A binder to this site on DegU, a transcriptional regulatory protein from Bacteroidota, faced two kinds of chemistry at once. The target's helices offered greasy isoleucine, leucine and methionine side chains, while charges of both signs dotted those helices and the neighboring loops. Covering the first kind could easily mean stripping water from the second.

The target sequence: MHKIKILMIEDRKIMRDTIKILLKKTNEIEIVSEADNGEEGLERAIETSADVILLDINLPFMNGFEVAEKVLKINPDKKVLVYSIHNSEYYVAKMFNLGVKGYALKDDSFDFLVEAIKAVYKGKTIISNQIEFKHIRKENLLQIPLQV

The starting binder, a nanobody: QVQLQESGGGLVQAGGSLRLSCAASGGDFDFGIMAWFRQAPGKAREFAAGILLIGDSADYEDSVKGRFTISRDNAKNTMYLQMNSLKPEDTAVYYCAAISLQNILLDSLGKYADYWGKGTQVTVSS

Predicted complex (target, then binder):
């Protein structure tokens, strides 16, 4: 059985361990690499053979916007799913402009995280339903091309 | 209603030890994470230690690593904080906090919890 392979970039050990345990129970998704800061996260994201990069924004040394920007400049085909506490349409827009494929919130259900990982793996885009788009049209985010 | 009750605080000389307890009661609950926070006079409340209840993973703030040990007893719904080699700067009100399984993935152990205790005072004299 082929499992979706994840590189997880998250600075809190207890959070990393929680995500690993919960994803292991799915039998569909496994964490194959981890980083606890943005600088190591960037190095691993460039080298990784993981299918999806699960990326937090709040990281020491290099934040998730910088990690996403640098990874996707080197390889625009990397599949990045942001997993954040930040419920902001502007953060979503900034990430999608960098070429990120998904944006999930940490207060979304665990089932939604699994759905988001699968969607991004399949080449689809996904955004948490909890994000209210008051000033930015969601459809425009889905049509923003990557800059090379 | 879920209630968290801290105990074990008190006055201790520098270099001494204390063991804090946090007992959970009231209603049915299924915690994913339990943690200790502390608030020194004039400072913000800060994370000290946490434990993942669906495994044995623990995490500590750097200033307490090697001196504090978090543990739990599932049969009693009780979490413990063993504090050794106490320093005057450990003086604070210590709060028990818990995050339910539904909210376990919130990246806010420093800021978010579903439940908070009322706190227990720890005073370390020089």
């Amino acid at each position: 059985m082929h499992k979706i392979k994840i590189l997880m970039i998250e600075d809190r050990k207890i959070m990393r361990d929680t995500i690993k345990i919960l994803l292991k129970k799915t039998n569909e998704i496994e964490i194959v690499s981890e980083a606890d800061n943005g600088e190591e996260g960037l190095e691993r994201a460039i080298e990784t053979s993981a299918d999806v990069i699960l990326l937090d924004i709040n990281l020491p040394f290099m934040n998730g916007f910088e990690v996403a920007e640098k990874v996707l400049k080197i390889n625009p085909d990397k599949k990045v799913l942001v997993y954040s506490i930040h419920n902001s349409e502007y953060y979503v827009a900034k990430m999608f402009n960098l070429g990120v494929k998904g944006y999930a919130l940490k207060d979304d259900s665990f089932d939604f995280l699994v759905e988001a990982i699968k969607a991004v793996y399949k080449g689809k885009t996904i955004i948490s339903n909890q994000i209210e788009f008051k000033h930015i049209r969601k459809e425009n985010l889905l049509q923003i091309p990557l800059q090379v | 209603q879920v209630q968290l009750q801290e105990s074990g605080g008190g006055l201790v000389q520098a270099g001494g030890s204390l063991r804090l307890s946090c007992a959970a009661s009231g209603g049915d609950f299924d915690f994913g994470i339990m943690a200790w926070f502390r608030q020194a006079p004039g400072k913000a409340r800060e994370f000290a230690a946490g434990i993942l209840l669906i495994g044995d993973s623990a995490d500590y703030e750097d200033s307490v690593k090697g001196r504090f040990t978090i543990s739990r007893d599932n049969a009693k719904n009780t979490m413990y904080l063993q504090m050794n080699s106490l320093k005057p700067e450990d003086t604070a009100v210590y709060y028990c906090a818990a995050i339910s399984l539904q909210n376990i993935l919130l990246d806010s152990l420093g800021k978010y919890a579903d439940y908070w205790g009322k706190g227990t005072q720890v005073t370390v004299s020089s």

Every structure here was predicted, and every binding outcome was inferred from those predictions, with nothing measured. Residues are numbered sequentially along each chain, not by an antibody scheme.

Initially, Leu52, Ile54 and Ser57 in the binder's CDR2 loop lay along the target helix spanning Lys13 to Leu22. Its CDR3 loop added the hydrophobic Ile104, Leu105, Leu106 and Leu109.

The first candidate put glutamate in place of Ile54, threonine in place of Ser57, valine in place of Leu105 and tyrosine in place of Gly110. Computed binding went up, making it the running best. In a shifted pose, binder position 105 left the target's Thr18, Leu22, Tyr83 and Phe110 for its Asp107. Position 54 kept target Ile21 but released Leu22, which binder Leu101 picked up. The threonine preserved a hydrogen bond to target Asp17, and the tyrosine only grazed target Arg12. No single mutation could be credited.

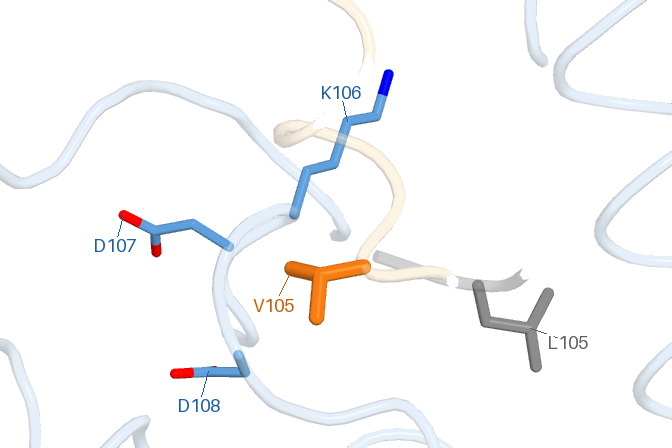
Valine in place of Leu105 near target Lys106, Asp107 and Asp108, with the old binder laid onto the new pose (old side chain gray, new orange, target blue). The close-ups each come from a single predicted structure, whose polar contacts are dashed; the text counts only contacts that most of the models share.

Glutamate in place of Gln102, in CDR3, brought a predicted gain and was carried forward. Neither side chain held a steady target contact, so the effect may have been indirect: binder Leu106 gained target Phe110 and binder Tyr110 gained target Ile14, although other contacts lapsed.

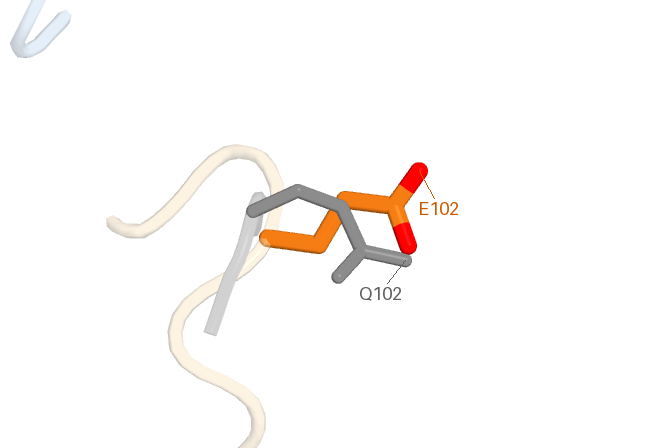
Glutamate in place of Gln102, with no target residue close enough to draw.

With leucine in place of Gly50, asparagine in place of Ile51, alanine in place of Leu52 and phenylalanine in place of Tyr110, the nanobody was far less likely to bind, by the model. No reliable pose emerged. Binder Leu52 had covered target Ile14, Asp17 and Ile21, so shortening it was one plausible cause.

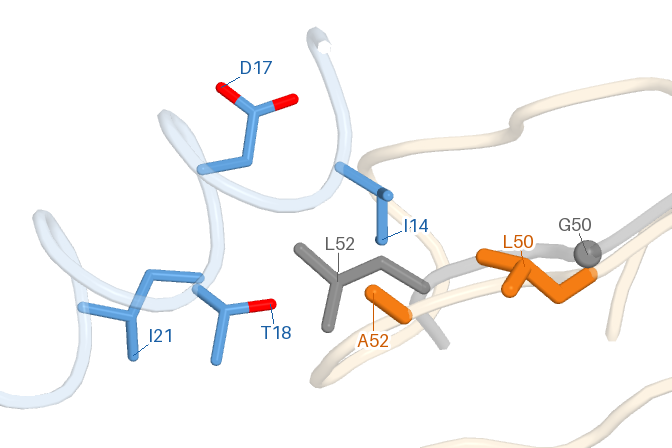
Alanine in place of Leu52 and leucine in place of Gly50, beside target Ile14, Asp17, Thr18 and Ile21.

Lysine in place of Leu106 left computed binding about level, and the running best stood. The leucine had nestled against target Met15, Ile19, Tyr83 and Phe110; the lysine met target Asp107 in a shifted pose. New contacts from binder Leu101, Glu102 and Ile104 perhaps offset the lost packing.

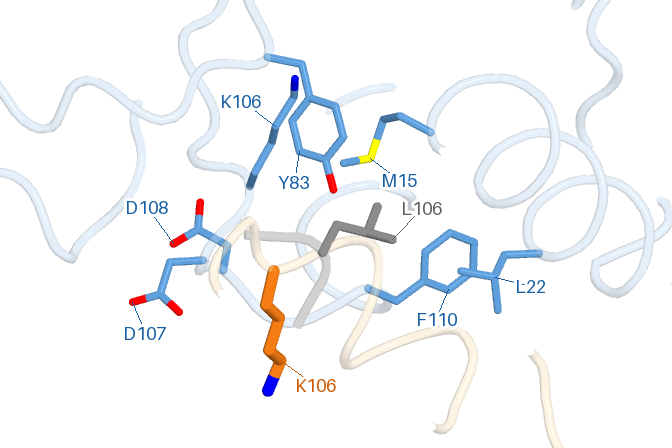
Lysine in place of Leu106, with target residues including Met15, Tyr83, Asp107 and Phe110.

Threonine in place of Ile33, in CDR1, caused a large predicted loss. Isoleucine had only brushed target Ile14 and Thr18, and the smaller, more polar threonine made no lasting contact. So small a difference did not explain the size of the drop.

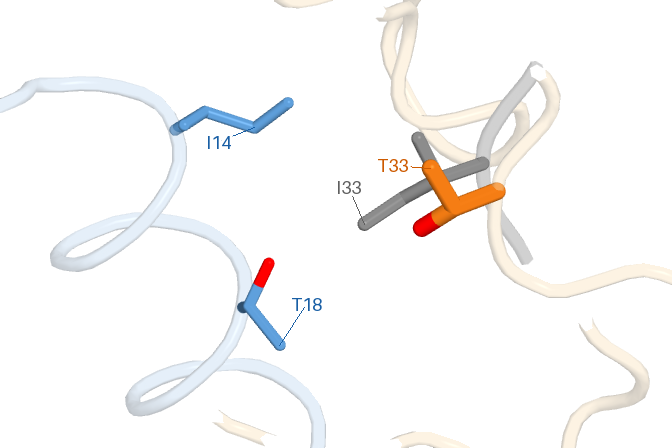
Threonine in place of Ile33, near target Ile14 and Thr18.

Isoleucine in place of Leu101 was computed to be unfavorable. This CDR3 leucine had skimmed target Thr18 and Leu22, whereas isoleucine settled against Leu22. Binder Tyr110 also traded packing on target Ile14 for a hydrogen bond to Arg12. These contacts offered no clear reason for the loss.

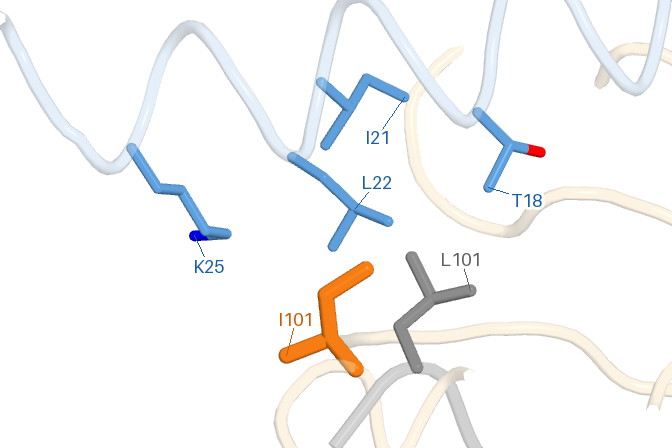
Isoleucine in place of Leu101, alongside target Thr18, Ile21, Leu22 and Lys25.

With valine in place of Leu101, computed binding also went down. Valine only just reached target Leu22 and Lys25. Like isoleucine, it branches next to the backbone, a shape that may have suited this loop poorly.

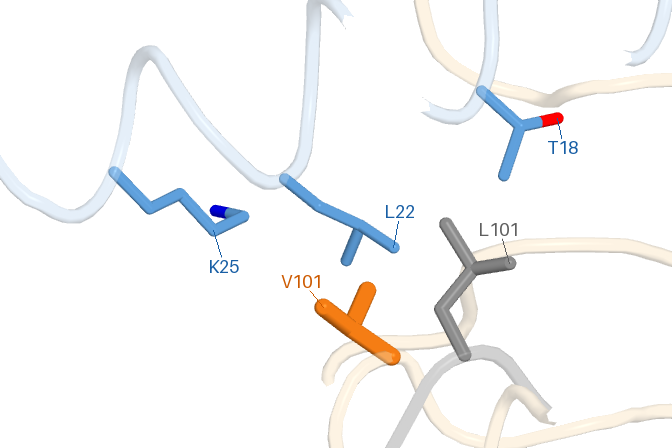
Valine in place of Leu101, alongside target Thr18, Leu22 and Lys25.

Phenylalanine in place of Leu52 sent computed binding sharply down. The nanobody could no longer be placed with confidence. Leucine's seat on target Ile14, Asp17 and Ile21 probably demanded a particular size and shape, consistent with the earlier loss involving alanine.

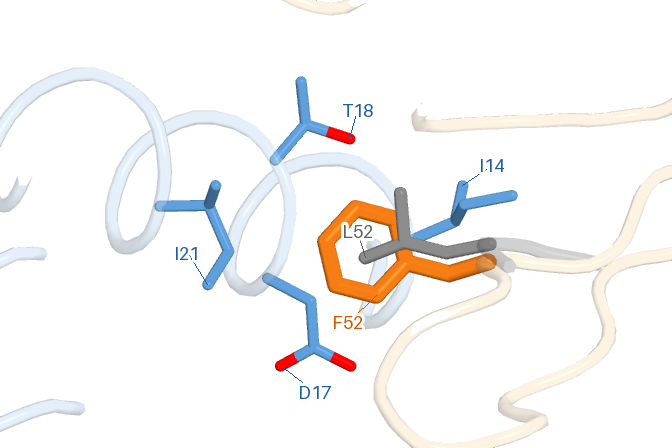
Phenylalanine in place of Leu52, beside target Ile14, Asp17, Thr18 and Ile21.

The next candidate combined threonine in place of Ile104, isoleucine in place of Leu106 and aspartate in place of Tyr110, for a predicted loss. As the pose moved, binder position 106 left its hydrophobic patch for target Ile14, and position 110 lost target Arg12 and Ile14. The threonine made only glancing contacts. A new salt bridge from binder Asp107 to target Arg12 apparently could not compensate.

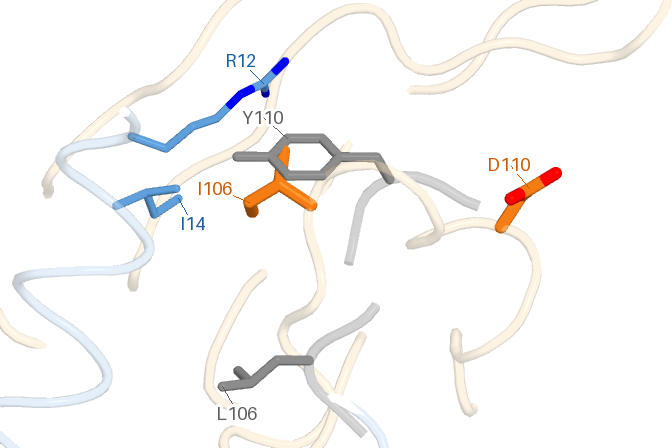
Isoleucine in place of Leu106 and aspartate in place of Tyr110 near target Arg12 and Ile14, with the old binder laid onto the new pose.

Threonine in place of Asp59, in CDR2, was computed to be strongly unfavorable. Aspartate had formed a salt bridge with target Arg12 while resting against Ile14. Neutral threonine kept only the packing, suggesting that the charge was what mattered.

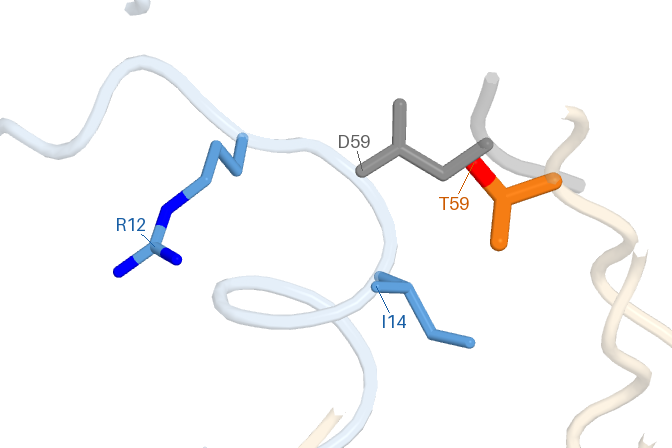
Threonine in place of Asp59, near target Arg12 and Ile14.

Tyrosine in place of Asp59 made the nanobody less likely to bind, by the model. It lay against target Lys13, Ile14 and Asp17 and hydrogen-bonded to Asp17, while binder Thr57 lost its own bond there. The original salt bridge vanished, but binder Glu61 paired with target Arg12. These replacements may explain why tyrosine cost less than threonine.

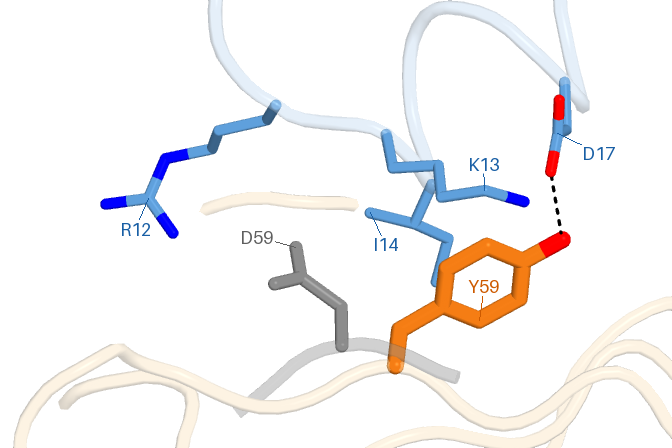
Tyrosine in place of Asp59, near target Arg12, Lys13, Ile14 and Asp17.

Aspartate in place of Ser108 raised computed binding and gave a new running best. Neither residue engaged the target steadily, leaving the cause uncertain. Nearby in CDR3, Ile104, Leu106 and Leu109 gained contacts with target Thr18, Leu22 and Ile14 respectively, while some others disappeared.

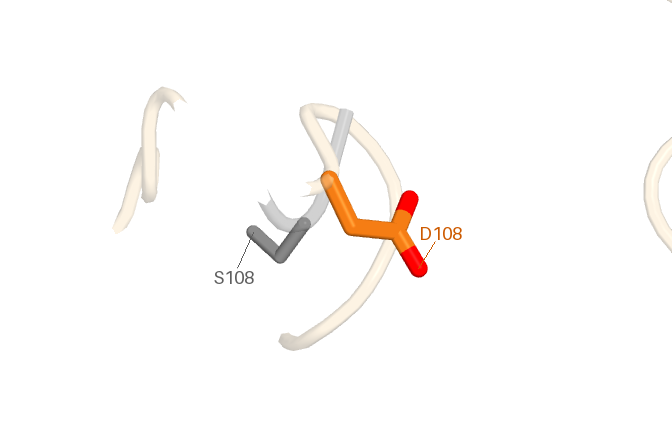
Aspartate in place of Ser108, with no target residue near enough to show.

Proline in place of Leu101 produced a predicted loss. In the running best, this leucine now rested on target Ile21, Leu22 and Lys25. Proline held none of them, presumably because its ring lacked the reach or constrained the loop.

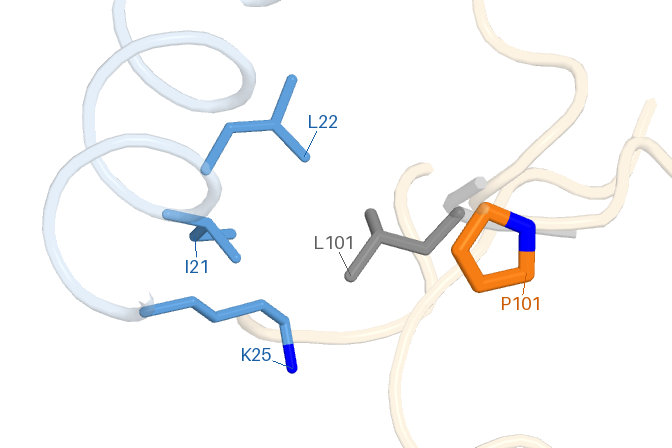
Proline in place of Leu101, alongside target Ile21, Leu22 and Lys25.

Another candidate carried alanine in place of Leu101, isoleucine in place of Val105, tyrosine in place of Leu106 and glutamate in place of binder Asp107. Computed binding fell steeply. Alanine scarcely reached target Leu22, and isoleucine lost touch with target Asp107. Tyrosine kept target Met15 and Ile19 but not Leu22 or Tyr83, and glutamate lacked the earlier backbone hydrogen bond to target Lys106. Any of these could have contributed.

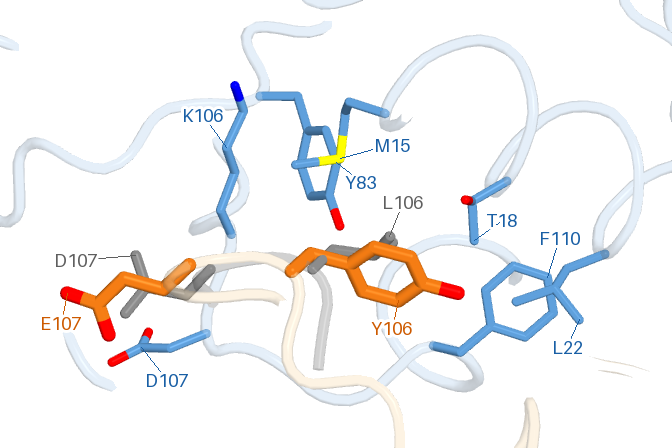
Tyrosine in place of Leu106 and glutamate in place of binder Asp107, with target residues including Met15, Thr18, Lys106 and Asp107.

Glycine in place of binder Asp56, valine in place of Ile104 and lysine in place of Leu106 were together computed to be favorable, and were kept. Position 56 had no steady contact before or after, and valine retained target Thr18. The pose shifted, with the lysine leaving the hydrophobic patch to lie against target Lys106 and Asp107. Binder Ile33, Leu101 and Glu102 gained target Ile14, Thr18 and Leu22 respectively. Lysine alone had been neutral earlier, so the gain probably depended on its companions or on the inherited binder Asp108.

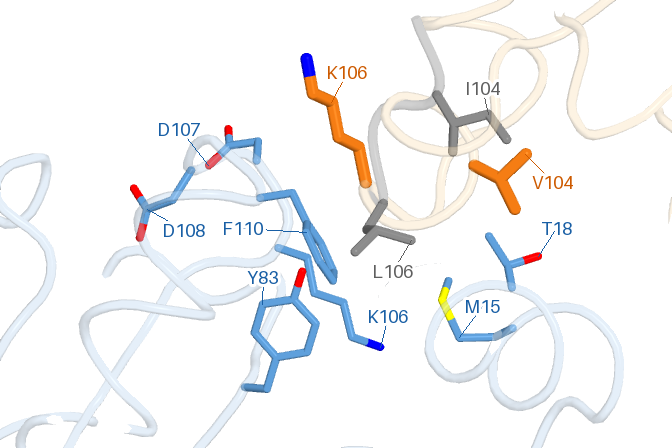
Lysine in place of Leu106 and valine in place of Ile104, with target residues including Met15, Thr18, Lys106 and Asp107.

That candidate was the overall best, with a confidently predicted interface, and was far more likely to bind than the start, by the model.

Its sequence: QVQLQESGGGLVQAGGSLRLSCAASGGDFDFGIMAWFRQAPGKAREFAAGILLEGGTADYEDSVKGRFTISRDNAKNTMYLQMNSLKPEDTAVYYCAAISLENVVKDDLYKYADYWGKGTQVTVSS

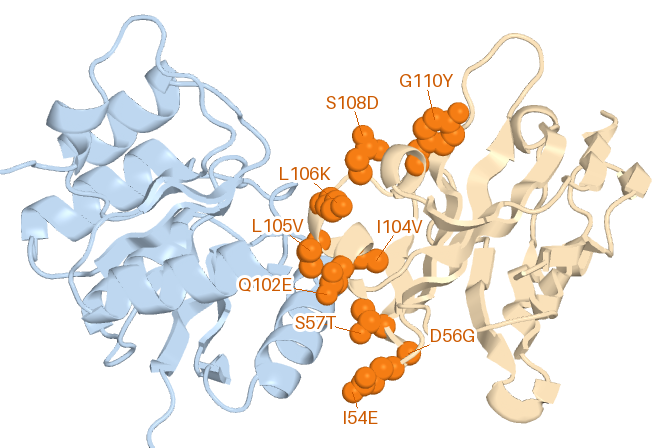
The whole final complex, with the target pale blue, the binder pale orange and side chains that differ from the start as orange spheres.

The predictions favored aliphatic side chains along the target helix, with polar partners around them. In the final model, binder Ile33 and Leu52 covered target Ile14, binder Leu101 and Val104 met target Thr18, and binder Val105 lay on target Met15, Ile19 and Leu22, the patch that position 106 had vacated. Binder Thr57 hydrogen-bonded to target Asp17, while binder Asp59 and Asp107 formed salt bridges with target Arg12 and Lys106 respectively, though the latter aspartate also sat near the target's like-charged Glu10 and Asp56. Acidic residues were favored at binder positions 102 and 108, for less obvious reasons.

The predictions argued against removing the charge at binder position 59, putting threonine at 33, or exchanging the leucines at 52 and 101. At those leucines even other hydrophobic side chains lowered computed binding, suggesting that this target wanted the right shape as well as a greasy surface.